# Swapping side chains on a minibinder against an EVE domain protein

A phenylalanine is the landmark of this site. It sits on a short target helix next to an arginine, and several binder side chains gather around its ring. The target is an EVE domain-containing protein from Actinomycetota, and the binder is a 64-residue miniprotein with three helices.

Target sequence: MTRTWVLVASRDHARRGLAEGFVMANHGKRAPVARMSVGDRVLIYSPTTTYPKGEPLRAITFAGEVTGEGPEPSTVIEGGWRRAAALREVEPIPLAEVKDHLPTSRIRFGFFELPDDDAAAIWRLLPS

Starting binder: MSEEDLKEFIRMVKDEFDGDISESELARIITAYERKIAKTEDEDIDTGAFIESWRKKIEAERAQ

Here is the predicted structure of the unmutated complex.
Amino acid sequence: MTRTWVLVASRDHARRGLAEGFVMANHGKRAPVARMSVGDRVLIYSPTTTYPKGEPLRAITFAGEVTGEGPEPSTVIEGGWRRAAALREVEPIPLAEVKDHLPTSRIRFGFFELPDDDAAAIWRLLPS
Amino acid sequence: MSEEDLKEFIRMVKDEFDGDISESELARIITAYERKIAKTEDEDIDTGAFIESWRKKIEAERAQ
Repeated sequence: MTRTWVLVASRDHARRGLAEGFVMANHGKRAPVARMSVGDRVLIYSPTTTYPKGEPLRAITFAGEVTGEGPEPSTVIEGGWRRAAALREVEPIPLAEVKDHLPTSRIRFGFFELPDDDAAAIWRLLPS
Repeated sequence: MSEEDLKEFIRMVKDEFDGDISESELARIITAYERKIAKTEDEDIDTGAFIESWRKKIEAERAQ
């Protein structure tokens, strides 16, 4: 069963992940990315354009698929962990448009699994 | 905060400290976090950053 994960990252950090083929969660923690499986889907929620000081964005900005078999050392944060993934940048989908499917209390944790129905609803909003 | 959210928070704290945290230190962090979430919108909270700031604070206290 393919799972769908939401990861919180500023748009600029997620763009680096697009360019270099990875995702990170919780500022480079190992445990979140270790829970993923190859073929799992990812959605990136960006609270801001840049981190830590940027303009508010509060939107889904990327979608993708996990490609790596397990966590690997990060090239961004010393002692951090990443997961190989293929991302695509999407026209931002404001949180307000998806809030019925994205529990805001879980956004504060920076990493969580979406139930299949919620994931499908959001995925249908993505450009082809 | 819900029981599920508290369990998740505690798991994140213990992961940040590699399990090297006393019950009194954990209680301090939980109390501070509950104050933070009471006054801040959920989408404006970065729990990972909150915990990391507390790790640095605790490490500085231990070094004194």

Every structure and binding effect here is computed, and nothing has been measured.

At the start, the binder's first helix lies across that ring, target Phe109. Its second helix, the following loop and the beginning of its third helix surround target Arg108. Every swap is in the binder, and each mutant is built on the running best and compared with it.

## Glu8Gln and Asp44Leu

Binder Glu8, in the first helix, rests against target Phe109, while loop residue Asp44 forms a salt bridge with target Arg58. Introduced into the starting design, Glu8Gln and Asp44Leu produce a predicted gain in binding, and both are carried forward.

Gln8 keeps the ring contact and adds hydrogen bonds to the target's Arg106 and Phe111 backbone. Leu44 has no lasting partner, and binder Glu43 takes over the salt bridge. The new hydrogen bonds are a plausible explanation, but this mutant alone cannot divide the credit.

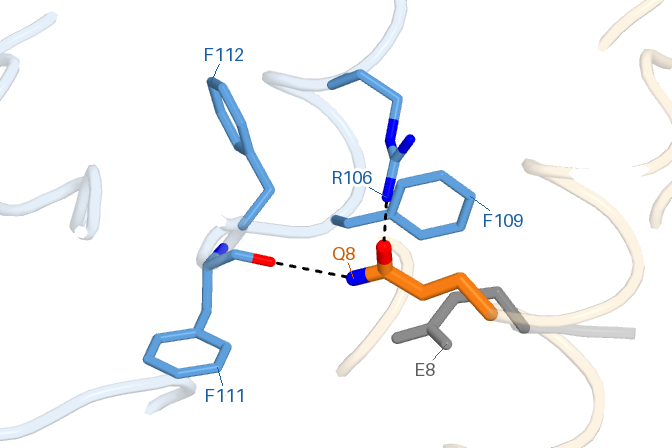
Glu8Gln, with the old side chain in gray, the new one in orange, and target Arg106, Phe109, Phe111 and Phe112 in blue. Throughout, dashed lines are the polar contacts of just the one model drawn; the text counts only contacts that most of the models share.

## Phe9Ile

Binder Phe9, also in the first helix, leans on target Phe109. If Phe9Ile is tested, it should come out about level with the running best, so Phe9 stays. Isoleucine only grazes the target ring, which suggests that close aromatic contact from this position matters little.

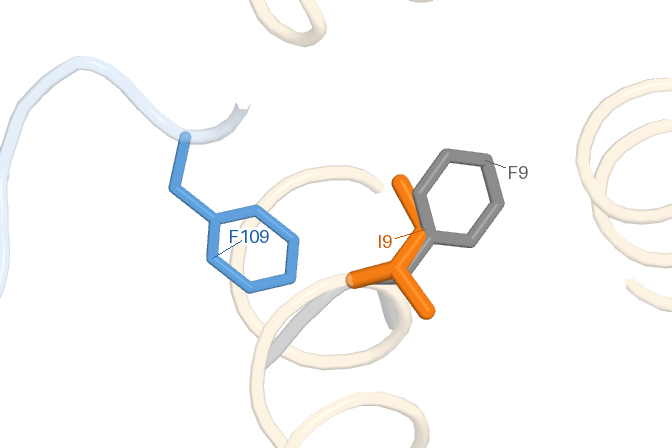
Phe9Ile beside target Phe109.

## Asp5Tyr and Glu43Pro

Binder Asp5, in the first helix, pairs with target Arg106 and Arg108 and touches Phe109. In the loop, binder Glu43 pairs with target Arg58. Where Asp5Tyr and Glu43Pro are made, predicted affinity falls steeply.

The mutant cannot be placed on the target with confidence. Removing two acids that face arginines is a likely cause, and proline may also distort the loop, but the effects cannot be separated.

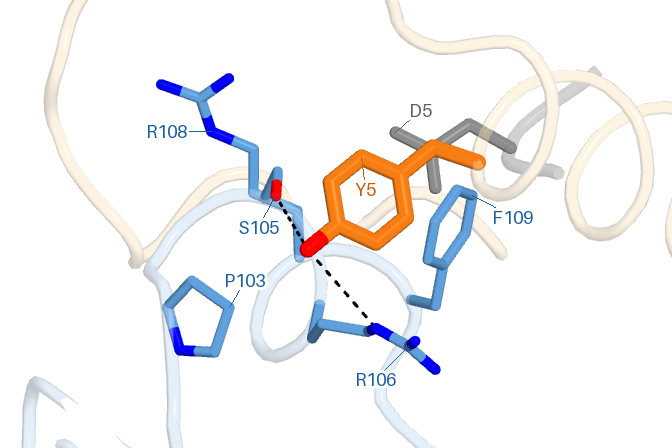
Asp5Tyr among target Ser105, Arg106, Arg108 and Phe109.

## Gln8Glu

Binder Gln8 touches target Phe109 and hydrogen bonds to target Arg106 and the Phe111 backbone. If Gln8Glu is applied, binding is expected to go down.

Glutamate keeps the ring contact but loses both hydrogen bonds. Since Leu44 remains, this reversal isolates the value of Gln8. An amide can both donate and accept hydrogen bonds, whereas a carboxylate only accepts, and that probably matters more here than a negative charge near an arginine.

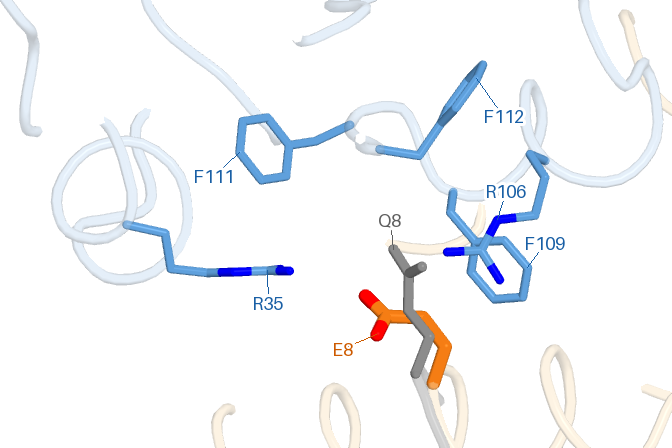
Gln8Glu with target Arg35, Arg106, Phe109 and Phe111.

## Gln8Glu and Arg55Lys

This mutant pairs Gln8Glu, at the hydrogen-bonding glutamine, with Arg55Lys in the third helix, where binder Arg55 sits near the similarly charged target Lys29. Introduced into the running best, the swaps produce a predicted loss in binding.

Lys55 makes no consistent contact, and Glu8 retains only target Phe109. Any relief from charge repulsion appears too small to offset the missing hydrogen bonds.

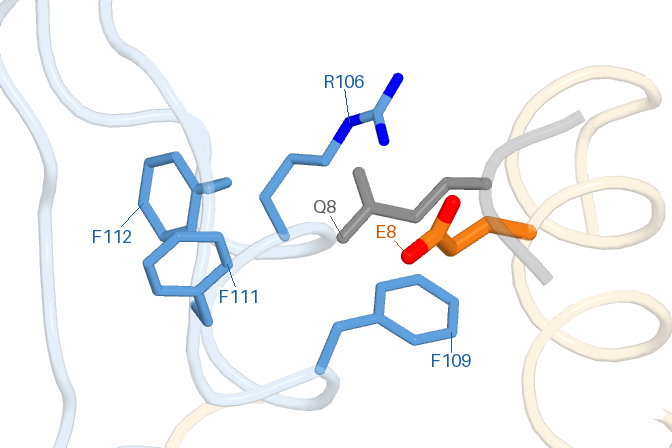
Gln8Glu facing target Arg106, Phe109, Phe111 and Phe112.

## Gln8Leu

Gln8Leu puts a hydrocarbon in place of the amide that reaches target Arg106 and Phe111. If tested, it should come out behind the running best.

Leucine still lies against target Phe109 but has no side-chain hydrogen bonds to offer. Contacts also shift in the binder's loop, where Glu41 replaces Glu43 as the partner of target Arg58. Covering the ring seems to be only part of the job at position 8.

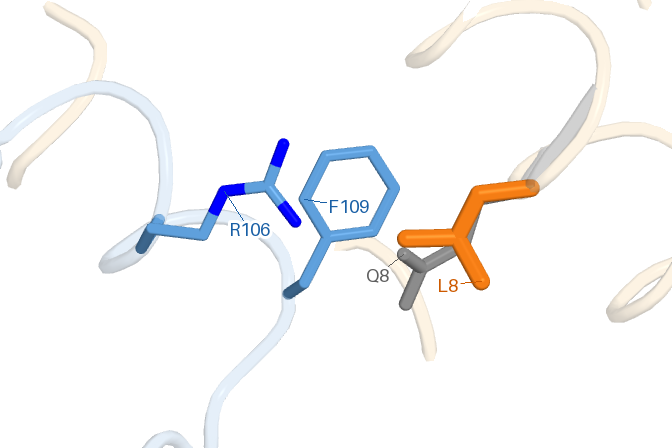
Gln8Leu near target Arg106 and Phe109, with the old binder laid onto the new pose.

## Glu4Gln and Asp46Tyr

Binder Glu4, in the first helix, just brushes target Arg106, and loop residue Asp46 hydrogen bonds to target His27. Where Glu4Gln and Asp46Tyr are made, modelled affinity drops.

Gln4 remains a marginal contact. Tyr46 gives up the histidine and only skims target Arg108, which also loses its salt bridge to binder Asp5. The lost bond to His27 makes the tyrosine the likelier culprit, though neither swap is tested alone.

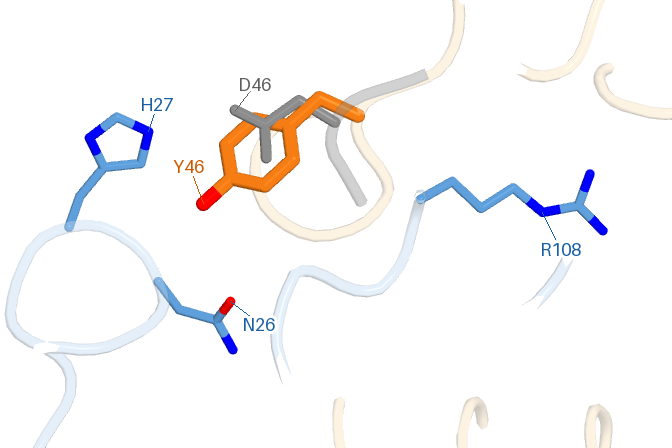
Asp46Tyr with target Asn26, His27 and Arg108.

## Gln8Glu and Glu41Pro

Binder Gln8 bonds to target Arg106 and Phe111, while Glu41, in the binder's loop, has no regular partner. If Gln8Glu and Glu41Pro are applied, binding is predicted to go down.

Pro41 finds no partner either, and Glu8 again lacks the hydrogen bonds. The result resembles Gln8Glu alone, so any stiffening of the loop brings no evident rescue.

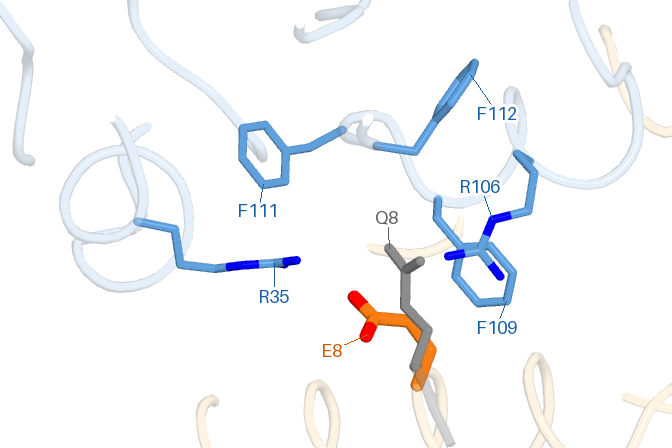
Gln8Glu alongside target Arg35, Arg106, Phe109 and Phe111.

## Thr47Met

Binder Thr47 begins the third helix. It touches target Phe109 and holds the backbone of target Arg108 through both its own backbone and its hydroxyl. Introduced into the running best, Thr47Met produces a large loss in predicted binding.

No reliable bound arrangement emerges, so there are no new contacts to read. Methionine is longer and has no hydroxyl, which probably makes it a poor fit where the two backbones meet.

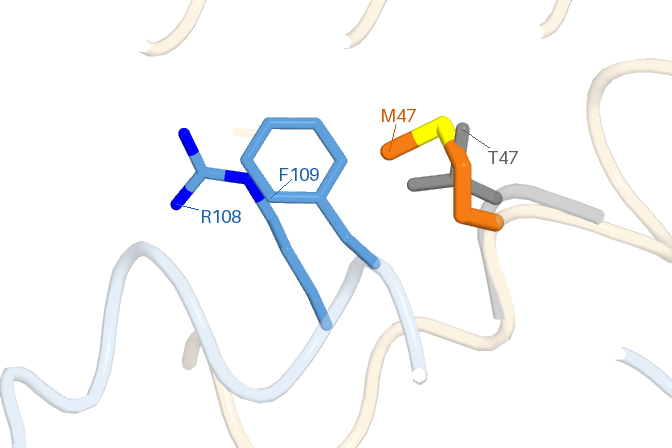
Thr47Met next to target Arg108 and Phe109.

## Glu4Arg

Glu4Arg reverses the charge of a first-helix residue that scarcely reaches target Arg106. If tested, it should come out ahead of the running best, and it is carried forward.

Arg4 now lies against Arg106 despite their shared positive charge. Arginines can stack their flat guanidinium groups and long side chains, so the added contact may outweigh the repulsion. Charge matching alone would have favored glutamate.

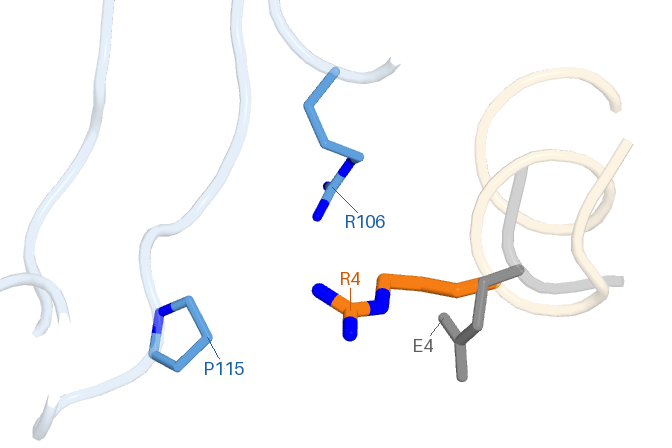
Glu4Arg with target Arg106 and Pro115.

## Met1Tyr and Ile37Tyr

Met1, at the binder's N terminus, makes glancing contact with target Arg108, while binder Ile37 presses on that arginine from the second helix. Where Met1Tyr and Ile37Tyr are made, computed affinity plunges.

Neither tyrosine does more than brush Arg108. New hydrogen bonds appear nearby, but binder Asp5 loses its bridge to Arg108 and binder Asp42 lets go of target Thr104. Extra bulk may be disturbing the fit around the arginine, though either swap could be responsible.

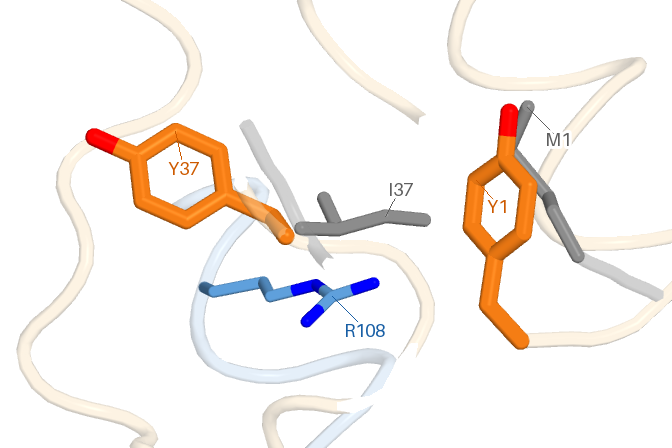
Ile37Tyr and Met1Tyr around target Arg108.

## Gln8Met and Arg11Glu

One helical turn beyond Gln8 and its bonds to target Arg106 and Phe111, binder Arg11 touches target Arg35. If Gln8Met and Arg11Glu are applied, binding is expected to go down.

Met8 keeps only target Phe109, and Glu11 forms no stable salt bridge with Arg35 despite the opposite charge. Binder Asp42 also loses its hydrogen bonds to target Thr104 and Ser105. The loss fits the other swaps that remove Gln8, although Arg11Glu may contribute.

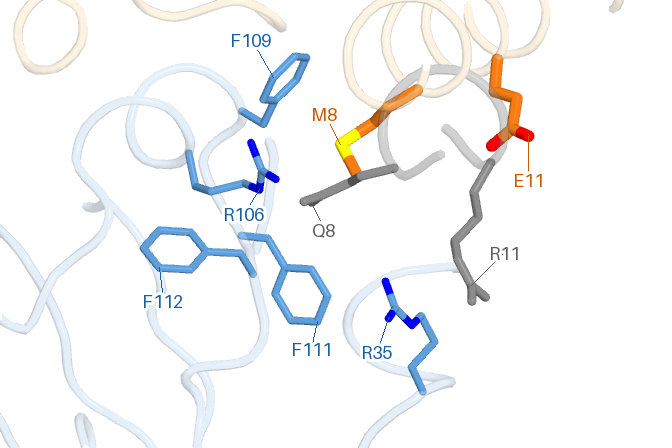
Gln8Met and Arg11Glu with target Arg35, Arg106, Phe109 and Phe111.

## Ile37Val

Ile37Val trims one carbon from the second-helix side chain that supports target Arg108. Introduced into the running best, it produces a predicted loss in binding.

Valine still touches the arginine, so the contacts do not explain the result. A looser fit is one possibility.

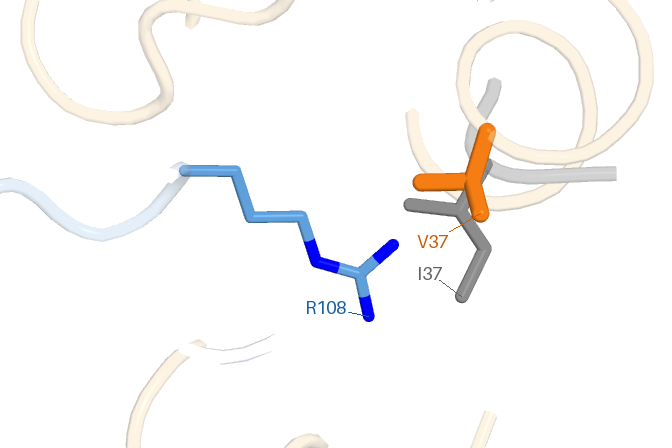
Ile37Val against target Arg108.

## Arg4Gln

Binder Arg4 lies along target Arg106, and Arg4Gln removes its charge. If tested, this mutant should come out behind the running best.

Glutamine still contacts Arg106, while binder Asp42 loses its hydrogen bond to target Thr104. Removing the apparent repulsion does not pay, which supports the idea that arginine's length or flat end is useful here.

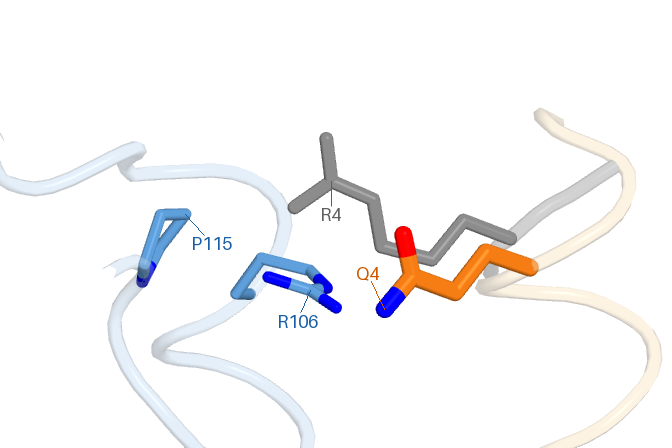
Arg4Gln near target Arg106 and Pro115.

## Asp42Arg

In the running best, binder loop residue Asp42 hydrogen bonds to target Thr104 and the Ser105 backbone, and forms a salt bridge with target Arg108. Where Asp42Arg is made, predicted affinity declines.

Arg42 merely rests on Ser105, and binder Ile37 loses contact with Arg108. A short acid probably suits this spot because it can accept hydrogen bonds at the start of the target helix while balancing the arginine's charge.

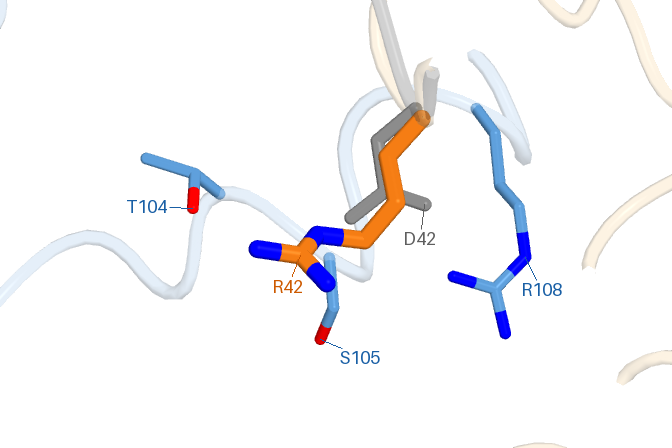
Asp42Arg with target Thr104, Ser105 and Arg108.

## Gln8Glu alongside Arg4

Binder Gln8 still bonds to the target's Phe111 backbone and to Arg106, which now also touches binder Arg4. If Gln8Glu is applied in this setting, binding is predicted to go down sharply.

Once more, glutamate keeps only the contact with target Phe109. The missing hydrogen bonds probably account for the direction, but the contacts do not show why the penalty is larger this time.

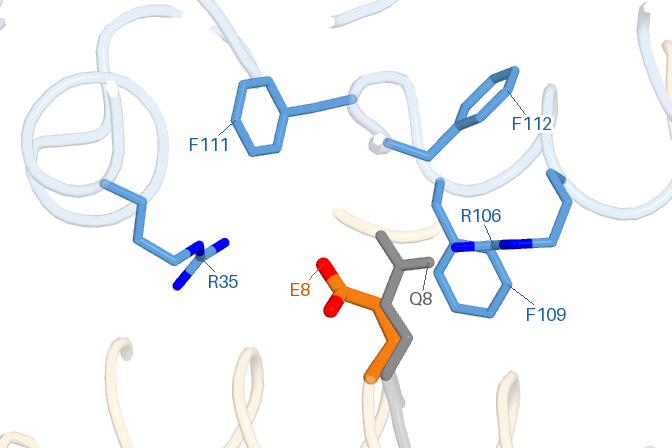
Gln8Glu amid target Arg35, Arg106, Phe109 and Phe111.

## Ala49Leu

Binder Ala49, early in the third helix, has no persistent contact with the target. Introduced into the running best, Ala49Leu produces a predicted gain in binding and is carried forward.

Leucine reaches target His27 without displacing any existing contact. The likely benefit is extra nonpolar surface against the histidine ring, across a gap that alanine is too short to span.

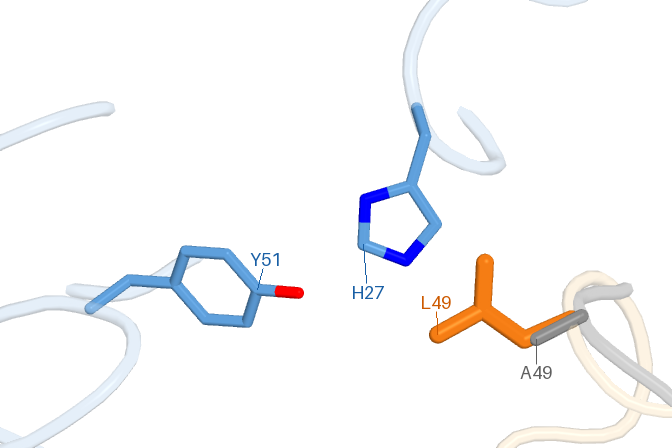
Ala49Leu beside target His27 and Tyr51.

## Thr47Trp

Thr47Trp puts a large aromatic group where binder Thr47 grips the backbone of target Arg108 and touches Phe109. If tested, it should come out far behind the running best.

The bond between the backbones and the ring contact survive, but the hydroxyl's bond is gone. Binder Asp5 and Tyr33 also lose their links to Arg108, and binder Asp42 loses its hydrogen bond to target Thr104. As with methionine, more bulk and no hydroxyl seem to upset this part of the interface.

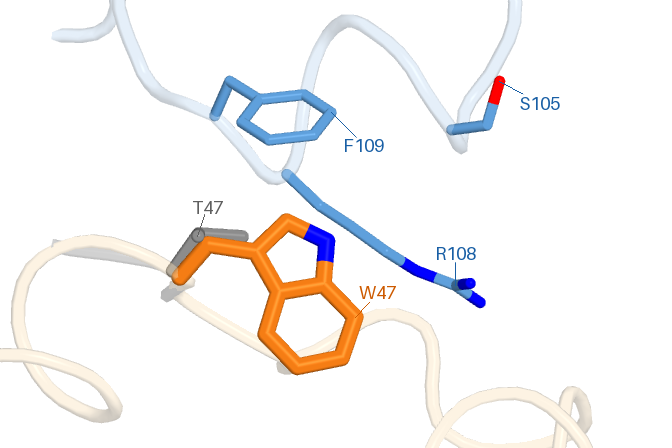
Thr47Trp with target Ser105, Arg108 and Phe109.

## Glu4Arg, Glu8Gln, Asp44Leu and Ala49Leu together

The best design overall carries these four swaps. It is predicted to bind far better than the starting binder, and its interface is modelled with confidence.

Final binder: MSERDLKQFIRMVKDEFDGDISESELARIITAYERKIAKTEDELIDTGLFIESWRKKIEAERAQ

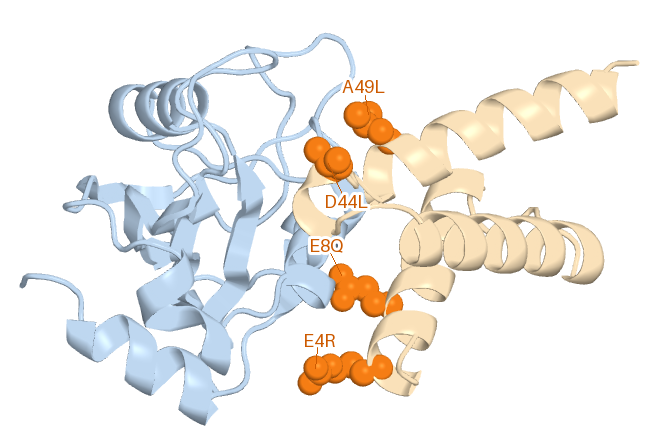
The whole final complex, with the target in pale blue, the binder in pale orange and the side chains that differ from the start as orange spheres.

## What this target wants from a binder

The predictions favor a binder that surrounds target Phe109 and Arg108 with closely fitted polar side chains. Binder position 8 does best with glutamine, which touches the ring while bonding to target Arg106 and the Phe111 backbone. Position 47 favors a small threonine whose hydroxyl reaches the target backbone. Around Arg108, the preferred arrangement has binder aspartates at 5 and 42, isoleucine at 37 and a hydrogen bond from Tyr33, though Asp5 is never swapped alone and Tyr33 is never swapped.

At the edges, the predictions reward reach: arginine at binder position 4 against target Arg106, and leucine at 49 against target His27, which also bonds to binder Asp46. Position 9 tolerates isoleucine, and Leu44 has no demonstrated benefit of its own.

They disfavor replacing the amide at 8 with an acid or a nonpolar group, enlarging 47, shortening 37 and reversing the charge at 42. Tyrosines at 5, 37 and 46 also look risky, though each appears only in a double mutant. Charge alone is an unreliable guide on this arginine-rich surface, where the acids worth keeping appear to be those placed to make specific bonds.